The target is a DUF2853 domain-containing protein from a Verrucomicrobiales bacterium.

Target sequence: MSRLDDLMEQYISDLTEMGEPVDKKFLFAVVKACGPAIYRKDSSLVASSDPEELGRVKNNFLIGKLGLKDTEKVDAGLAEVAQKYSKPNKHRVVFYYLLARKFKKRAALMR

Starting binder sequence: QKKKEEKEGKKLEELSENMKRYLRLQERYYELEERILKLGDEKMKRPLIREYENFKDKEDPKSLEKFDKFLDSLEKRVDEKEKQ

Predicted starting complex, target first:
């Protein structure tokens, strides 16, 4: 099977374990938004304990892709997702999926 | 009435197929990037990156076909170089 198929199984497994809904069309939209970084060893995971990594997620994804403003609510939501996704290996796709759902930005990625 | 629902169902399926094709091409891009990096061939690397940036975020059939053909052509060059 393709690497994408294997990754999708892992993303769905993580979401299911967390009790999160699995919206496959939206999950694919997040895969698209993350780009080929999902296949690279050094960029397929999120170091959510690293403030510089979280800053890049905020600026490039939340603000740049989702069109959110730089607010305290964005900072709080980012921290909340970082705590909720507690697995040692945090897939960028799952992290971004949870963020986009939290901020109700499904439509922004489905375009 | 039934034609409208059938047409809407086909349109949604068609969008899903374009999305699937986009994602497979994104995966192919990564695979070729890795192969080119192992070869150390900067002359193939630069046009690959440039064409991906032109392709990025475009799911229309014309954009998909253009990038697909580019990757086909580049892969033949990579195949030949790997035999050397």

All structures and effects on binding are computed rather than measured, with each outcome reflecting how a structure prediction model judged the interface.

## Variant 1

What happens when the binder's first helix receives Arg24Gln and Tyr30Arg?

Predicted affinity stays about the same, and the starting design is retained. Position 24 gives up its bonds to target Ser2 and Asp5. Arg30 still rests against target Tyr39 and Arg40, but loses the tyrosine's hydrogen bonds and brings positive charge near Arg40. A new salt bridge from binder Glu34 to target Arg3 may compensate.

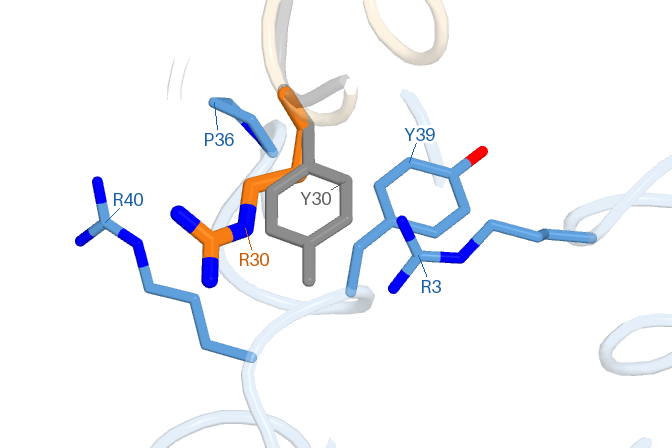
Tyr30Arg, with the old side chain gray, the new one orange, and target Arg3, Pro36, Tyr39 and Arg40 blue. Each close-up shows one of several predicted models, with close polar atoms joined by dashes; the discussion ignores those that don't recur across predictions.

## Variant 2

How does Lys11Gln, in the loop before the binder's first helix, affect binding?

Predicted affinity rises, and the substitution is kept. Lys11 has no lasting contact, whereas Gln11 touches target Asp5 and Met8 and hydrogen-bonds to Lys24. Binder Leu12 and Leu15 also settle onto target Phe28. Removing a positive charge may let the loop approach this lysine-bearing surface.

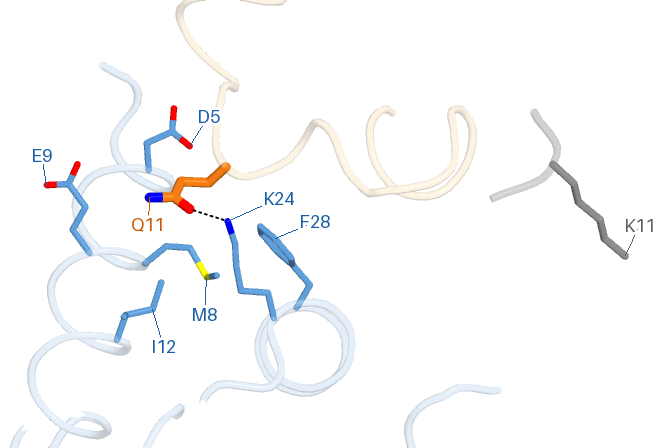
Lys11Gln near target Asp5, Met8 and Lys24, with the old binder laid onto the new pose.

## Variant 3

What does Met19Gln do in the binder's first helix?

This variant is predicted to bind more weakly and is set aside. Met19 lies against target Phe28 and Lys32, while the more polar glutamine holds neither. Binder Gln11 loses its contacts too, and these losses apparently outweigh the contacts that binder Arg24 gains.

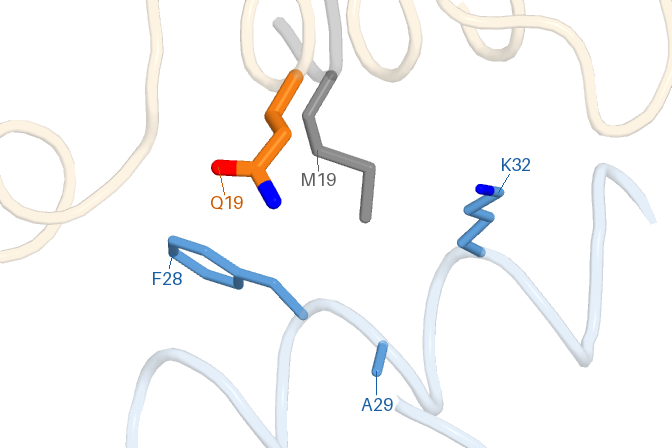
Met19Gln beside target Phe28, Ala29 and Lys32.

## Variant 4

How does the binder fare with Tyr52Arg in its second helix?

Predicted affinity falls sharply, so Tyr52 stays. Its ring rests on target Pro36, and with arginine the binder cannot be placed reliably. Aromatic rings pair well with proline, an arrangement that a flexible, charged side chain probably cannot reproduce.

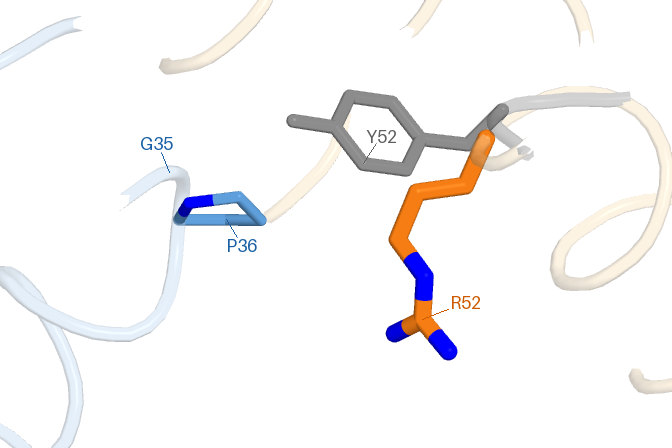
Tyr52Arg laid onto the earlier design's pose, near target Gly35 and Pro36.

## Variant 5

What follows from Gln26Arg in the binder's first helix?

It is predicted to destabilize the complex greatly and is dropped. Gln26 hydrogen-bonds to the backbone of target Val31 and fits against Gly35 and Pro36. The variant has no dependable binding geometry, perhaps because arginine is too long to sit so near the target's backbone.

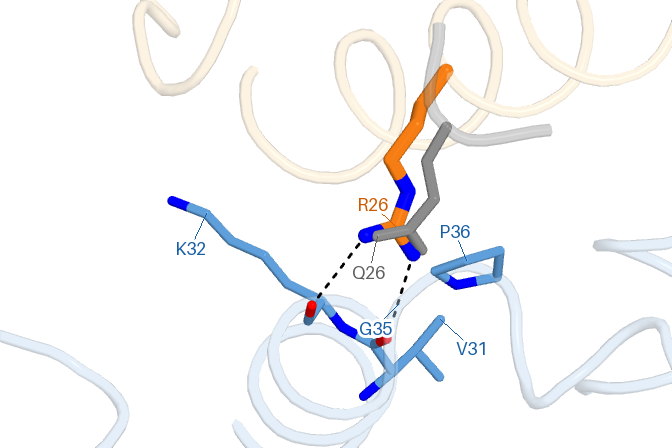
Gln26Arg with target Val31, Lys32, Gly35 and Pro36.

## Variant 6

What if Leu12Phe in the binder's loop accompanies Met19Gln?

The pair is predicted to bind more tightly and becomes the best design so far. Leu12 touches target Leu4 and Phe28, while the larger Phe12 covers Leu4, Asp5 and Met8. Gln19 keeps contact with target Phe28, and binder Lys10 and Gln11 gain hydrogen bonds. Since Met19Gln alone is computed to be unfavorable, the gain likely comes from phenylalanine filling a largely hydrophobic patch.

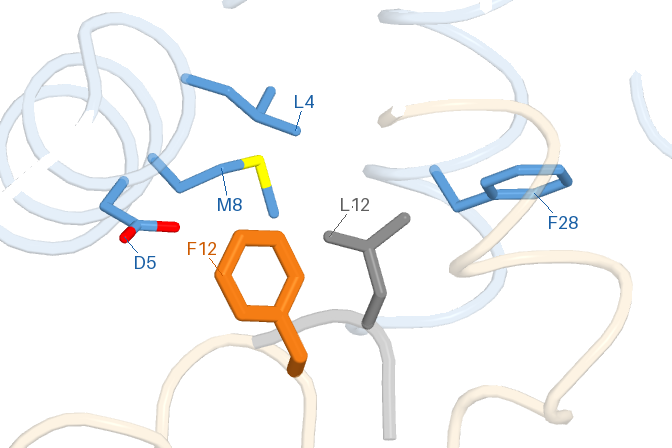
Leu12Phe among target Leu4, Asp5, Met8 and Phe28.

## Variant 7

What is the effect of Glu27Asp in the binder's first helix?

It is expected to reduce affinity greatly, so Glu27 remains. Glutamate hydrogen-bonds to target Ser2 and the backbone of Arg3 and Leu4, capping the start of a helix. Aspartate, one carbon shorter, forms a salt bridge with Arg3 instead. Reaching the backbone seems to matter more than charge alone.

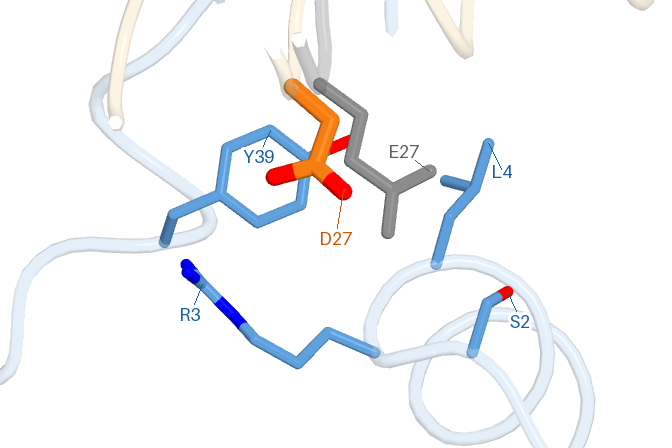
Glu27Asp facing target Ser2, Arg3, Leu4 and Tyr39.

## Variant 8

How do Gln11Tyr in the binder's loop and Tyr30Ile in its first helix perform together?

Predicted affinity falls, and neither is kept. Position 11 trades target Met8 and a hydrogen bond to the Asp5 backbone for contact with Glu9 and Ile12. Ile30 retains target Tyr39 and Arg40 and adds Pro36. Binder Glu8 also approaches the like-charged target Asp5. Either substitution could be responsible.

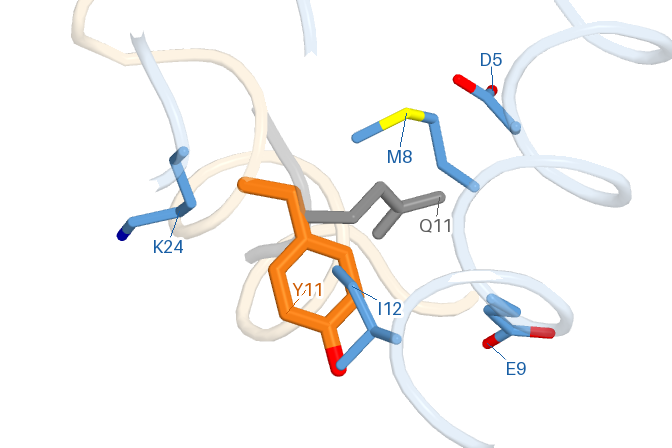
Gln11Tyr near target Asp5, Met8, Glu9 and Ile12.

## Variant 9

What does Tyr30Leu do to the binder?

It is computed to be highly unfavorable and is discarded. Tyr30 lies against target Tyr39 and Arg40, but the leucine variant finds no convincing placement. Given that arginine is tolerated in variant 1, this site may prefer a long side chain with a flat, polar end.

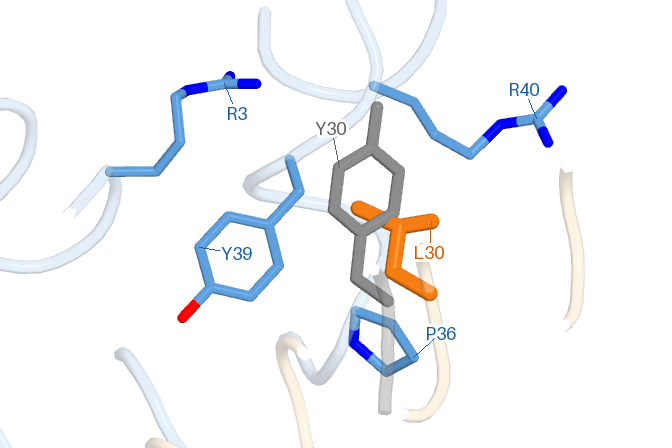
Tyr30Leu beside target Arg3, Pro36, Tyr39 and Arg40.

## Variant 10

How does Tyr22Trp in the binder's first helix change binding?

The variant is predicted to bind much more weakly, so Tyr22 stays. Tryptophan keeps the contact with target Lys32 and adds Phe28, while binder Gln26 loses target Pro36. The bulkier ring may shift the helix, though the contacts do not explain so large a drop.

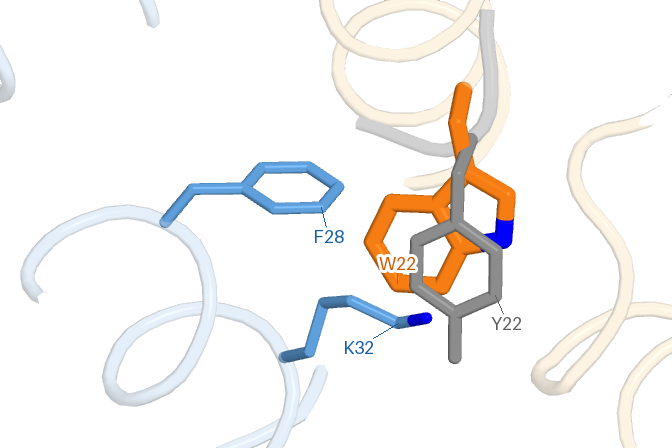
Tyr22Trp with target Phe28 and Lys32.

## Variant 11

What comes of pairing Glu14Thr in the binder's loop with Tyr52Lys in its second helix?

Predicted affinity drops steeply, and both are rejected. The binder's position on the target becomes uncertain. Glu14 only grazes target Lys24 and Lys25, so taking the ring off target Pro36, as in variant 4, is the likelier cause, although neither substitution is tested alone.

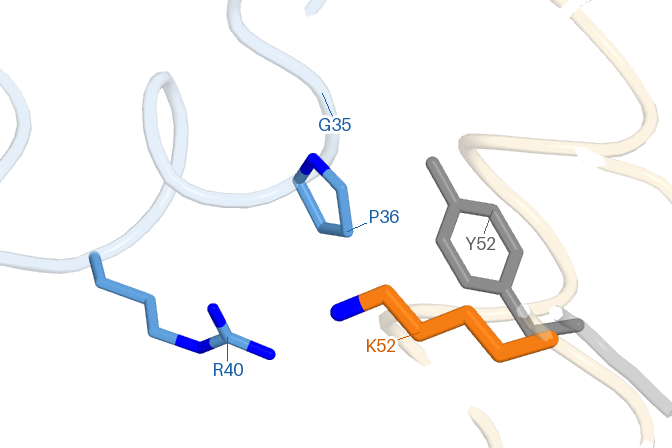
Tyr52Lys laid onto the earlier design's pose, near target Gly35, Pro36 and Arg40.

## Variant 12

What happens with Leu15Tyr in the binder's loop?

It is predicted to destabilize the complex severely, so Leu15 remains. Leucine touches target Lys25 and Phe28, whereas tyrosine keeps only Phe28. The hydrogen bonds from binder Lys10 and Gln11 also vanish, suggesting that the larger side chain pushes the loop out of place.

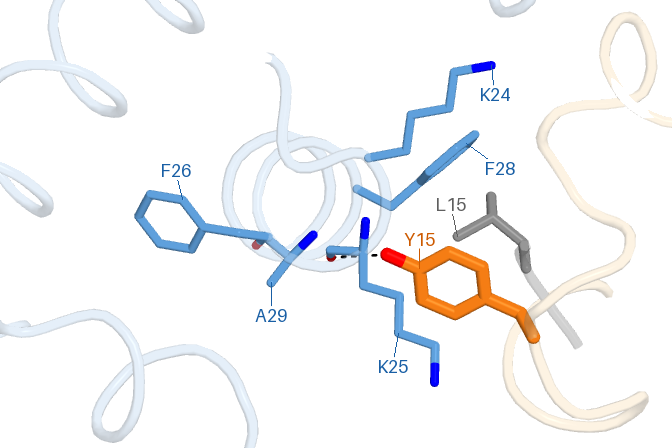
Leu15Tyr near target Lys24, Lys25 and Phe28.

## Variant 13

How does the binder respond to Lys10Pro in the same loop?

The substitution is expected to enhance affinity and joins the best design so far. Both residues hydrogen-bond to target Lys24 through their backbone, and proline may stiffen the loop in a suitable shape. Farther along, binder Leu23 regains target Leu4, and binder Tyr30 hydrogen-bonds to target Arg3.

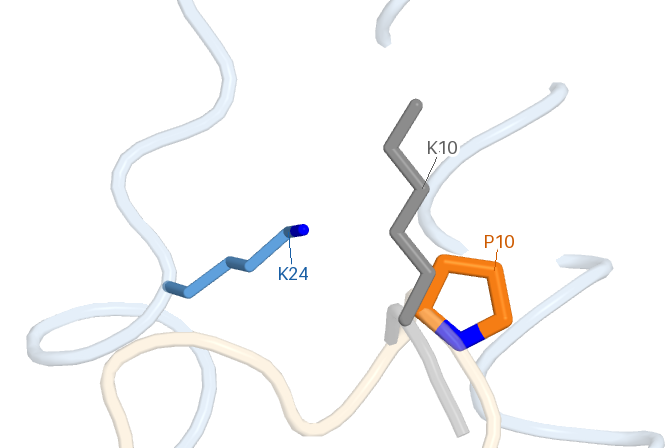
Lys10Pro beside target Lys24.

## Variant 14

What do Arg24Tyr in the binder's first helix and Glu59Lys in a later loop do together?

They are computed to be strongly unfavorable, and neither is adopted. Tyr24 still contacts target Leu4 and Asp5, but without arginine's salt bridge. Position 59 loses target Phe28 and its salt bridge to Lys32, ending up near the like-charged target Arg111. Since variant 1 tolerates losing Arg24, the charge reversal may matter more, but the effects are not separated.

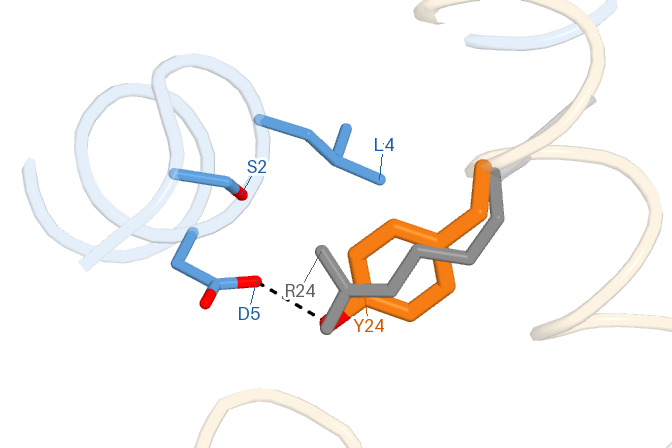
Arg24Tyr facing target Ser2, Leu4 and Asp5.

## Variant 15

What is the result of Tyr29Phe in the binder's first helix?

Predicted affinity is essentially unchanged, and Tyr29 is retained. Either ring sits against target Pro36, so the hydroxyl appears to contribute little.

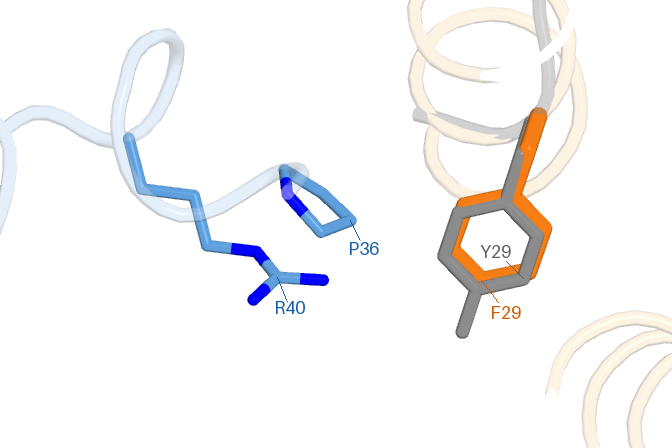
Tyr29Phe with target Pro36 and Arg40.

## Variant 16

How do Glu13Asp and Leu15Arg in the binder's loop affect the complex?

The variant is predicted to bind far more weakly and is not kept. Position 13 loses its salt bridge to target Lys24, position 15 leaves target Lys24 and Phe28, and binder Pro10 and Gln11 also disengage. A shorter acid, a charge at a hydrophobic site, or both may release the loop.

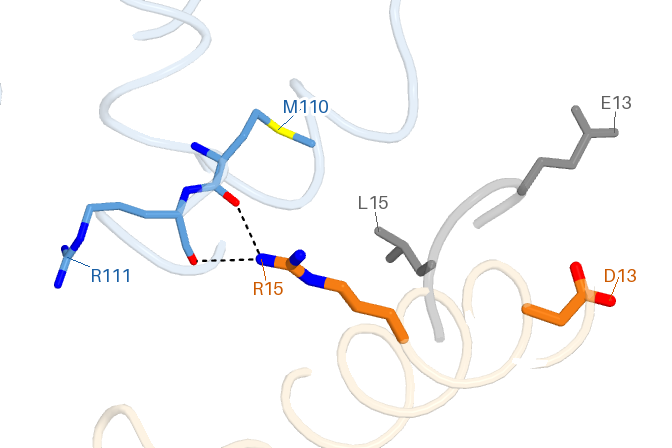
Leu15Arg and Glu13Asp with target Met110 and Arg111, the old binder laid onto the new pose.

## What the target wants

The best design overall is variant 13, which carries Lys10Pro, Lys11Gln, Leu12Phe and Met19Gln. It has a confidently modelled interface and is predicted to bind far more tightly than the starting design.

Final binder sequence: QKKKEEKEGPQFEELSENQKRYLRLQERYYELEERILKLGDEKMKRPLIREYENFKDKEDPKSLEKFDKFLDSLEKRVDEKEKQ

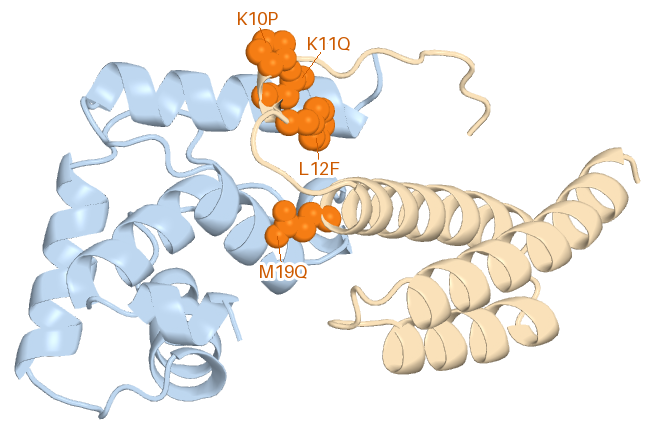
The final complex, with the target pale blue, the binder pale orange and the substituted side chains as orange spheres.

The predictions favor preserving the binder's helical contacts. Gln26 and Glu27 reach the target's backbone, Tyr30 meets target Tyr39 and Arg40, and aromatic rings at binder positions 29 and 52 rest on target Pro36, with tyrosine or phenylalanine serving at 29. Binder Tyr22, Leu23 and Glu59 gather around target Phe28, and Glu59 also pairs with target Lys32.

The predicted gains center on the binder's loop, which does best with proline at 10, glutamine at 11, phenylalanine at 12 against target Leu4 and Met8, and the original leucine at 15 against target Phe28.

In the binder, the predictions argue against bulkier residues at 15 and 22, arginine at 26, a shorter acid at 27, leucine at 30 and positive charge at 52. Lysine at 59 is also suspect, though it is tried only in combination.